# Reshaping a nanobody against a SnoaL-like protein

The target is a SnoaL-like domain-containing protein from Sorangium cellulosum. Its binding site spans a helix, several strands and the neighboring loops, and mixes hydrophobic side chains with acidic ones.

Target sequence: MDVKEPHQMNAIFADAFNAGDLDRIMALYEPGAVLAPAPGQRAAGAPAIREAIGALLALRGRMASKNNYCMQAGDIALLQGEWRLSFVGPDGEEVTETARSAEVVRRQPDGTWRYVLDHPAGDDTPR

Starting nanobody: DVQLVESGGGLVQPGGSLRLSCAASESTGLFPVMAWYRQGPGEQRELVAVILPVGSEFYADSVKGRFTISRDNAKNMVYLLMSNLRPEDTAVYYCNRNPNGPWGQGTQVTVSS

Residues are numbered sequentially along each chain, not by an antibody scheme, and every mutation is in the binder. Each structure and outcome here reflects a computational model's view of the interface, not a laboratory measurement.

## Trial 1: Leu52Ser and Ser56Leu

In CDR2, Leu52 packs against target Leu59, Phe87 and Glu97, while Ser56 hydrogen-bonds to that glutamate. The Leu52Ser/Ser56Leu variant shows greatly reduced predicted binding, so the starting design remains the running best.

No reliable pose emerges. Serine may be too small and polar to cover the hydrophobic patch, though the two mutations cannot be judged separately.

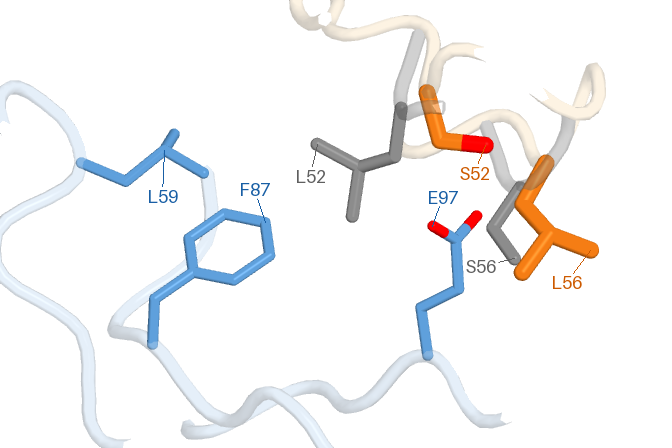
Leu52Ser and Ser56Leu laid onto the earlier pose, with old side chains gray, new ones orange, and target Leu59, Phe87 and Glu97 blue. Each close-up shows one of several predicted models, with close polar atoms joined by dashes; the text follows the consensus of the predictions, so the two can differ.

## Trial 2: Thr28Asn and Phe58Asn

Thr28 in CDR1 has no lasting contact, and Phe58 in CDR2 rests on target Phe87, Pro90 and Val95. Predicted binding by this variant surpasses that of the running best, and both mutations are kept.

Asn28 hydrogen-bonds to the backbone of target Arg42. Asn58 gives up Phe87 but keeps Pro90 and Val95 and bonds to Asp91. Either amide may help by finding a polar partner.

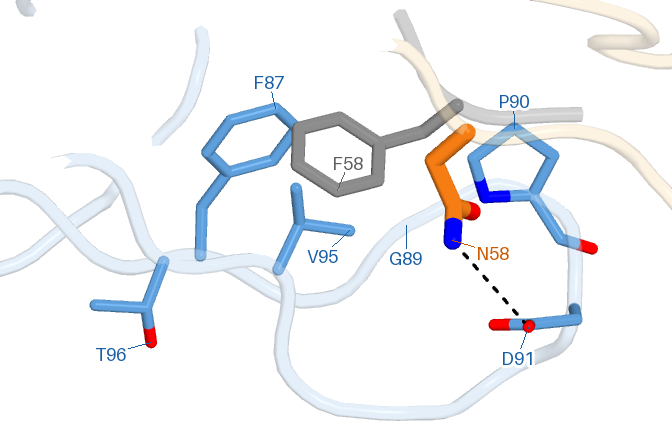
Phe58Asn beside target Phe87, Pro90, Asp91 and Val95.

## Trial 3: Gly29Ser and Pro53Leu

Gly29 in CDR1 makes no steady contact, while Pro53 in CDR2 grazes target Pro37, Ala38, Pro39 and Glu97. With both mutated, predicted affinity is lowered, and the pair is dropped.

Leu53 reaches target Leu56 and Trp83 and makes a backbone hydrogen bond to Glu97, but Ser29 contributes little contact. The pose shifts, and binder Phe31, Pro32 and Asn58 each lose packing, which may outweigh the gains.

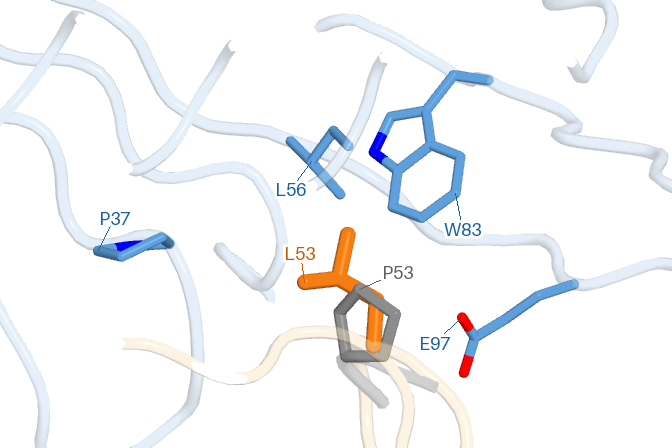
Pro53Leu among target Pro37, Leu56, Trp83 and Glu97.

## Trial 4: Leu52Ile and Gly55Lys

Leu52 lies against target Phe87, Val95 and Glu97, and the backbone of Gly55 bonds to Glu97. When Leu52Ile and Gly55Lys are modeled, the complex is strongly destabilized, and neither is kept.

Ile52 loses Val95. Despite its opposite charge, Lys55 only brushes Glu97, and the backbone bonds from binder positions 55 and 56 disappear. Glycine may permit a turn that larger residues distort.

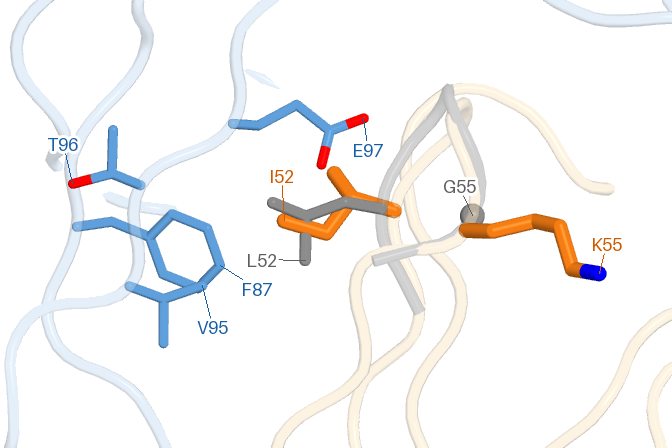
Leu52Ile and Gly55Lys near target Phe87, Val95 and Glu97.

## Trial 5: Val50Lys and Ser56Tyr

Val50 in CDR2 covers target Phe87 and Pro90, and Ser56 bonds to Glu97. For binding to the target, this pair is predicted to be highly unfavorable, and it is discarded.

The model finds no convincing pose. Burying a charged lysine against hydrophobic rings could be costly, and tyrosine could crowd the turn.

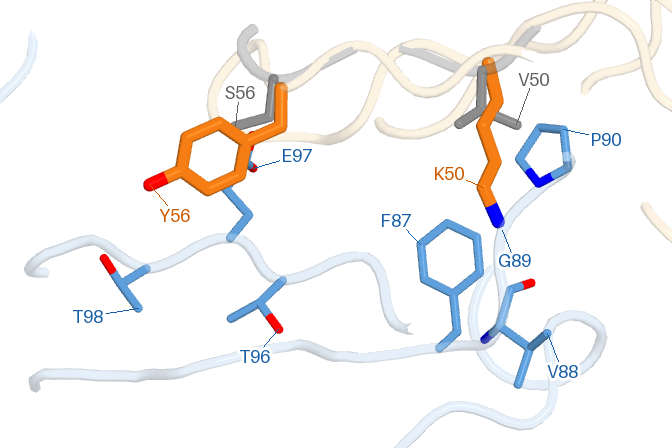
Val50Lys and Ser56Tyr laid onto the earlier pose, by target Phe87, Pro90 and Glu97.

## Trial 6: Leu52Phe and Tyr59Asn

Leu52 contacts target Phe87, Val95 and Glu97, whereas Tyr59 in CDR2 only skims Pro90 and Asp91. Per the model, these mutations impair recognition of the target, so the running best stands.

Both new residues keep the same partners, leaving no local explanation. Farther off, CDR1 gains contacts with target Gln41, but binder Phe31 and Pro32 lose packing, suggesting an indirect effect.

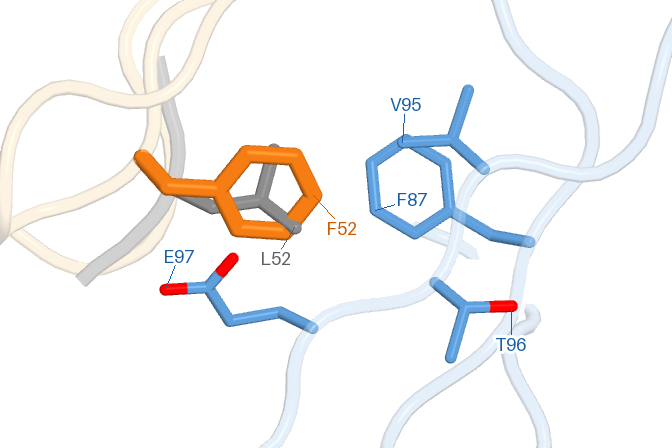
Leu52Phe against target Phe87, Val95 and Glu97.

## Trial 7: Phe31Asn and Pro99Glu

Phe31 in CDR1 lies on target Glu51, Ala52 and Ala55, and Pro99 in CDR3 on Ala58 and Leu59, all along the helix. The variant shows reduced predicted binding and is set aside.

Asn31 retains only Ala55, while Glu99 trades its packing for a salt bridge with target Arg60. An exposed ion pair probably cannot repay the lost hydrophobic cover.

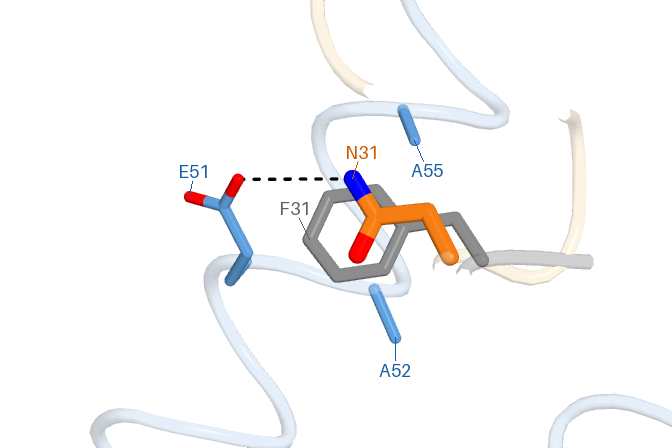
Phe31Asn beside target Glu51, Ala52 and Ala55.

## Trial 8: Pro32Leu and Pro99Arg

Pro32 in CDR1 touches target Pro37, and Pro99 sits on Ala58 and Leu59. Predicted binding by this variant trails that of the running best, which is retained.

Leu32 packs on target Ala55 and Leu56. Arg99 leaves the helix to bond with the Pro90 backbone and form a salt bridge with Asp91. The pose shifts and binder Phe31 loses helix contacts, perhaps because the arginine draws the nanobody toward that acidic loop.

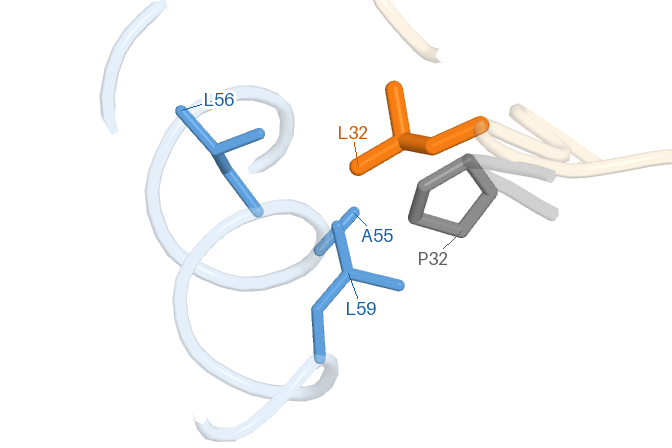
Pro32Leu, with the old binder laid onto the new pose, near target Ala55, Leu56 and Leu59.

## Trial 9: Ser56Ile and Tyr59Arg

Ser56 bonds to target Glu97 through both backbone and side chain, while Tyr59 hardly meets Pro90 and Asp91. With these mutations, predicted affinity is neither appreciably raised nor lowered, and the running best is unchanged.

Ile56 merely grazes target Thr96, and Arg59 stays peripheral. Binder positions 54 to 56 lose their bonds to Glu97, but new CDR1 contacts with target Gln41 and Arg42 may compensate.

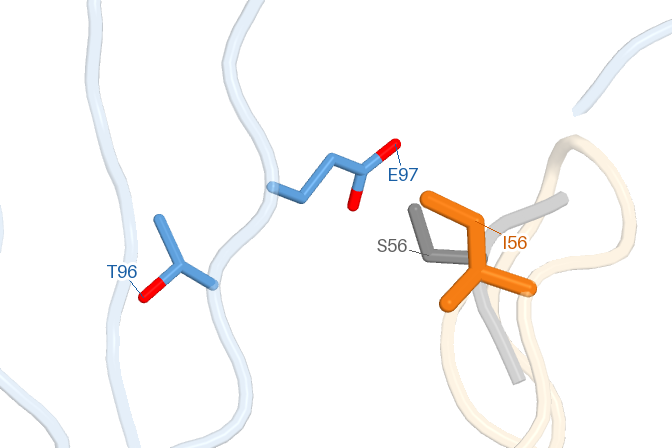
Ser56Ile next to target Thr96 and Glu97.

## Trial 10: Gly55Ser and Asn58Arg

Gly55 makes a backbone bond to target Glu97, and Asn58 bonds to Asp91 while touching Pro90 and Val95. When both mutations are modeled, the complex is destabilized, and they are not carried forward.

Ser55 loses the Glu97 bond, and Arg58 keeps its packing without engaging Asp91. A second setback with Gly55 replaced suggests that the turn prefers glycine, although neither trial isolates it.

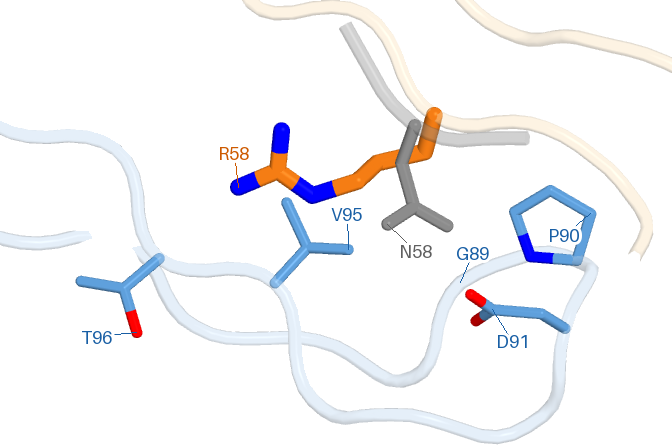
Asn58Arg near target Pro90, Asp91 and Val95.

## Trial 11: Pro32Leu and Val54Leu

Pro32 touches target Pro37, while Val54 in CDR2 packs on Trp83 and Glu97 and bonds to the latter through its backbone. This pair is predicted to be favorable for binding and gives a new running best.

Leu32 spans target Pro37, Ala52 and Leu56, and Leu54 preserves the valine's contacts. Binder Leu30 also gains packing, though Phe31 loses some. Fuller hydrophobic contact plausibly helps, and the return of Pro32Leu points to Pro99Arg as the likelier problem in trial 8.

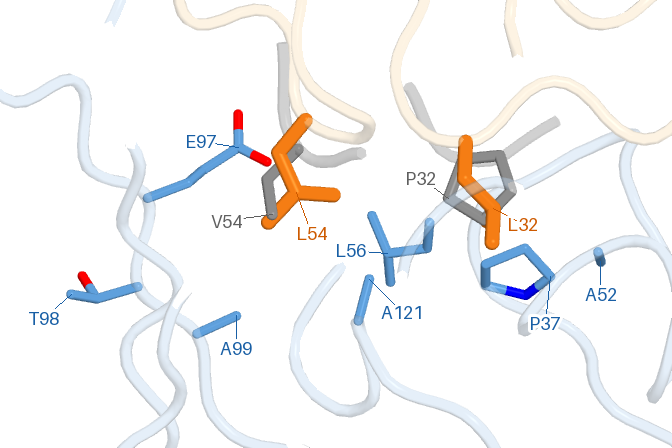
Pro32Leu and Val54Leu among target Pro37, Ala52, Leu56 and Glu97.

## Trial 12: Leu54Ile and Asn100Val

Leu54 contacts target Trp83 and Glu97, and Asn100 in CDR3 just reaches Ala58. Per the model, this pair weakens recognition of the target, and it is dropped.

Ile54 adds target Ala99 and Ala121, Val100 has no stable partner, and binder Phe31 loses a backbone bond to target Gln41. These mixed changes do not clearly explain the decline.

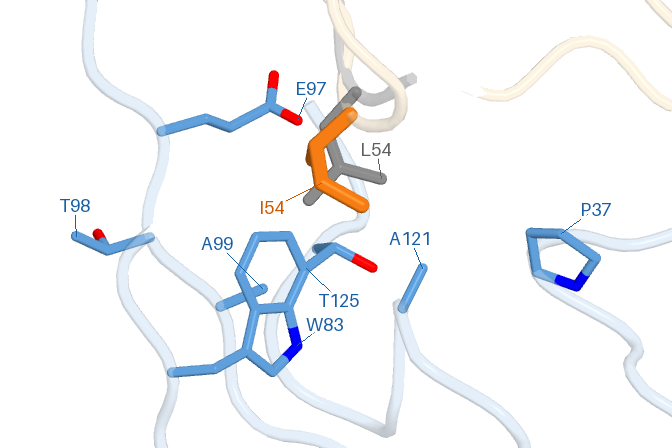
Leu54Ile by target Trp83, Glu97, Ala99 and Ala121.

## Trial 13: Asn58Phe and Asn98Tyr

Asn58 bonds to both the backbone and side chain of target Asp91, and Asn98 in CDR3 rests on Ala55. The variant shows reduced predicted binding and is not kept.

Phe58 still packs on target Pro90 and Val95 but cannot make those bonds. Tyr98 moves to target Leu59 and Phe87 and bonds to the Val88 backbone. CDR1 also loses contacts, so the added bulk may unsettle the fit.

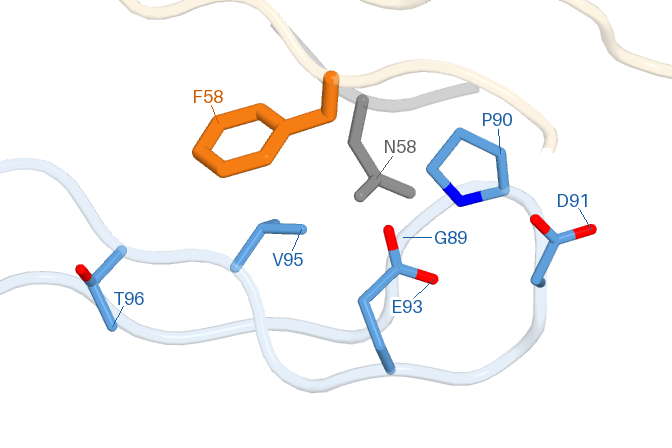
Asn58Phe beside target Pro90, Asp91 and Val95.

## Trial 14: Pro53Leu and Glu57Ser

Pro53 lightly touches target Ala38 and Glu97, and Glu57 in CDR2 has no regular partner. Predicted binding by this variant exceeds that of the running best, which it replaces.

Leu53 packs on target Pro37 and Ala121, and its backbone bonds to Glu97, plausibly through the NH that proline lacks. Ser57 makes no steady contact but removes a negative charge near an acidic surface. The contrast with trial 3 suggests that the value of Pro53Leu depends on the accompanying residues.

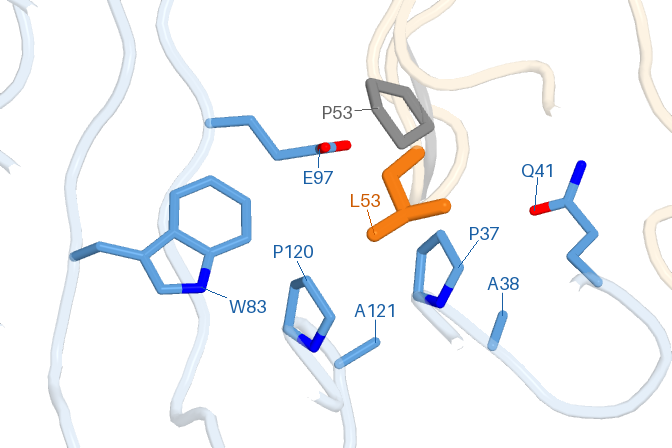
Pro53Leu among target Pro37, Ala38, Glu97 and Ala121.

## Trial 15: Leu32Ile and Ser56Thr

Consider Leu32, which lies on target Pro37, Ala52 and Leu56, and Ser56, which bonds to Glu97. With both mutated, predicted affinity is raised, and this variant becomes the running best.

Ile32 packs on target Leu56, Trp83 and Pro120, while Thr56 retains a hydroxyl and the Glu97 bonds. Binder Ser27, Asn28 and Phe31 gain contacts with target Arg42, Ala43 and Leu35, respectively, as Leu30 loses packing. A better-seated CDR1 is a plausible reason.

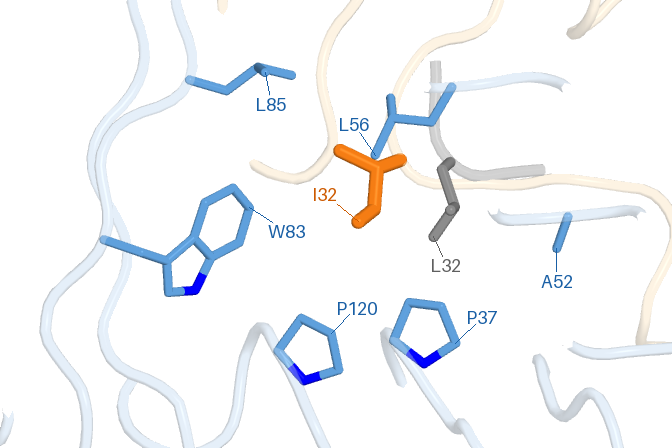
Leu32Ile near target Leu56, Trp83 and Pro120.

## Trial 16: Ser27Thr and Asn58Lys

Ser27 in CDR1 bonds to the backbone of target Arg42, and Asn58 bonds to Asp91. When these mutations are modeled, the complex is essentially unaffected, and the running best stays.

Thr27 reproduces the serine's bonds. Lys58 keeps packing on target Pro90 and Val95 but loses the Asp91 bonds, which therefore seem dispensable here, perhaps offset by its positive charge.

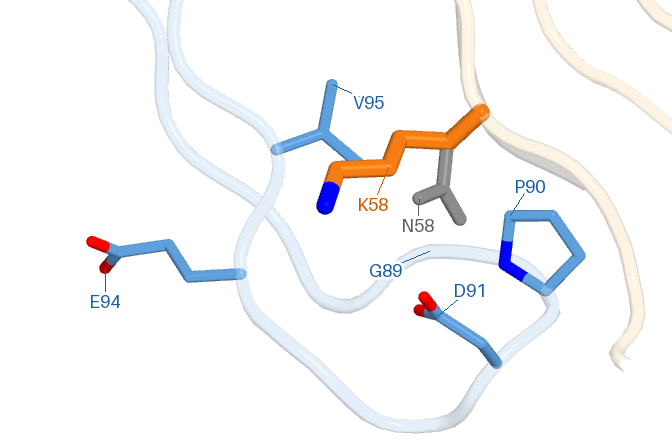
Asn58Lys by target Pro90, Asp91 and Val95.

## Trial 17: Phe31Leu and Tyr59Thr

Phe31 now nestles among target Leu35, Pro37, Ala52, Ile53 and Leu56, while Tyr59 remains at the edge of Pro90 and Asp91. The pair is predicted to be unfavorable for binding and is discarded.

Leu31 makes only a backbone bond to target Gln41, and Thr59 stays marginal. Binder Leu30 gains packing, but Ser27, Asn28 and Ile32 lose contacts. The aromatic ring probably fills this hollow and steadies CDR1 better than leucine can.

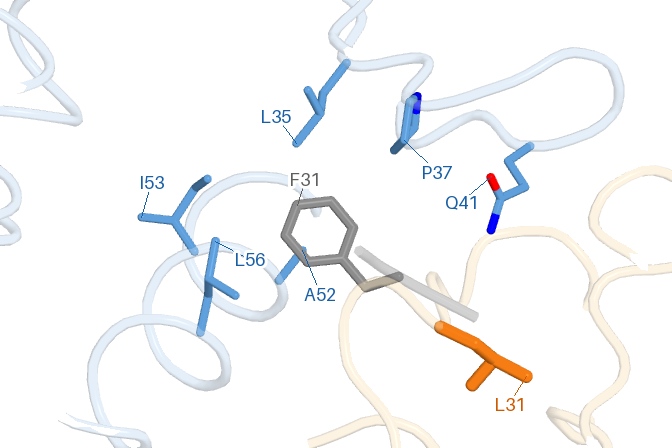
Phe31Leu among target Leu35, Pro37, Gln41, Ala52, Ile53 and Leu56.

## Trial 18: Arg97Lys and Asn98Phe

Arg97 in CDR3 forms a salt bridge with target Glu51 and packs on Ala52 and Ala55, while Asn98 also touches Ala55. Per the model, these mutations severely impair recognition of the target, and neither is kept.

Lys97 preserves the salt bridge but loses the packing, Phe98 moves to target Leu59, and several CDR1 contacts vanish. Charge alone may not replace arginine's broad contact, or an aromatic residue at 98 may disturb the fit, as it might in trial 13.

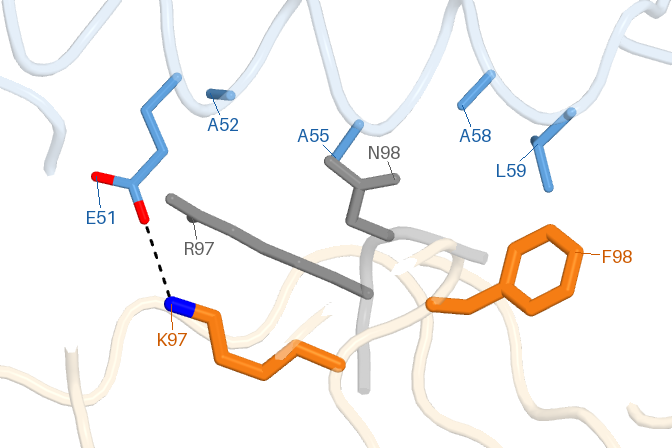
Arg97Lys and Asn98Phe along target Glu51, Ala52, Ala55 and Leu59.

## What the predictions favor

The best design overall comes from trial 15 and carries Thr28Asn, Pro32Ile, Pro53Leu, Val54Leu, Ser56Thr, Glu57Ser and Phe58Asn. Its interface is confidently modeled, and its predicted binding is far better than that of the starting nanobody.

Final nanobody: DVQLVESGGGLVQPGGSLRLSCAASESNGLFIVMAWYRQGPGEQRELVAVILLLGTSNYADSVKGRFTISRDNAKNMVYLLMSNLRPEDTAVYYCNRNPNGPWGQGTQVTVSS

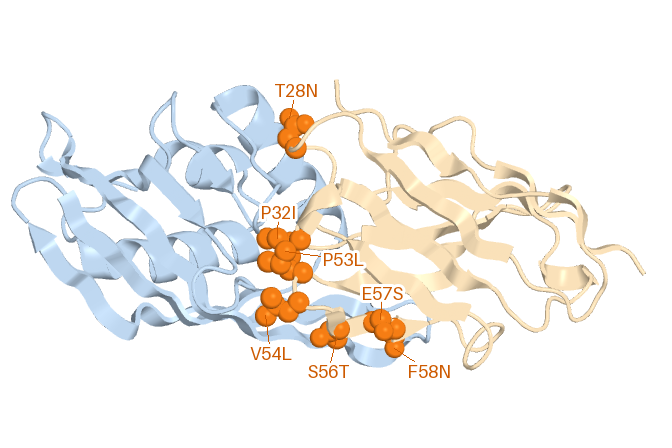
The final complex, with the target pale blue, the binder pale orange and side chains that differ from the start as orange spheres.

Because mutations come in pairs, preferences at single positions remain inferences. The predictions favor hydrophobic cover of the target surface around Leu35, Pro37, Leu56 and Trp83, supplied by an aromatic residue at binder position 31 and aliphatic ones at 32 and 53. Binder Val50 and Leu52 similarly cover target Phe87, Pro90 and Val95.

Target Glu97 is best served by backbone hydrogen bonds from binder positions 53 to 56, with leucine at 54, glycine at 55 and a small hydroxyl residue at 56. At the rim, binder Ser27 bonds to the target's Arg42 backbone, and asparagine or lysine suits position 58 beside target Asp91. Along the target helix, the predictions favor binder Arg97 paired with Glu51, followed by compact Asn98 and Pro99.

The changes to avoid are polar or charged residues at binder positions 31, 50, 52 and 99, aromatic bulk at 98, and any replacement of Gly55. A new salt bridge or extra contact is unlikely to improve predicted binding if it costs the packing already in place.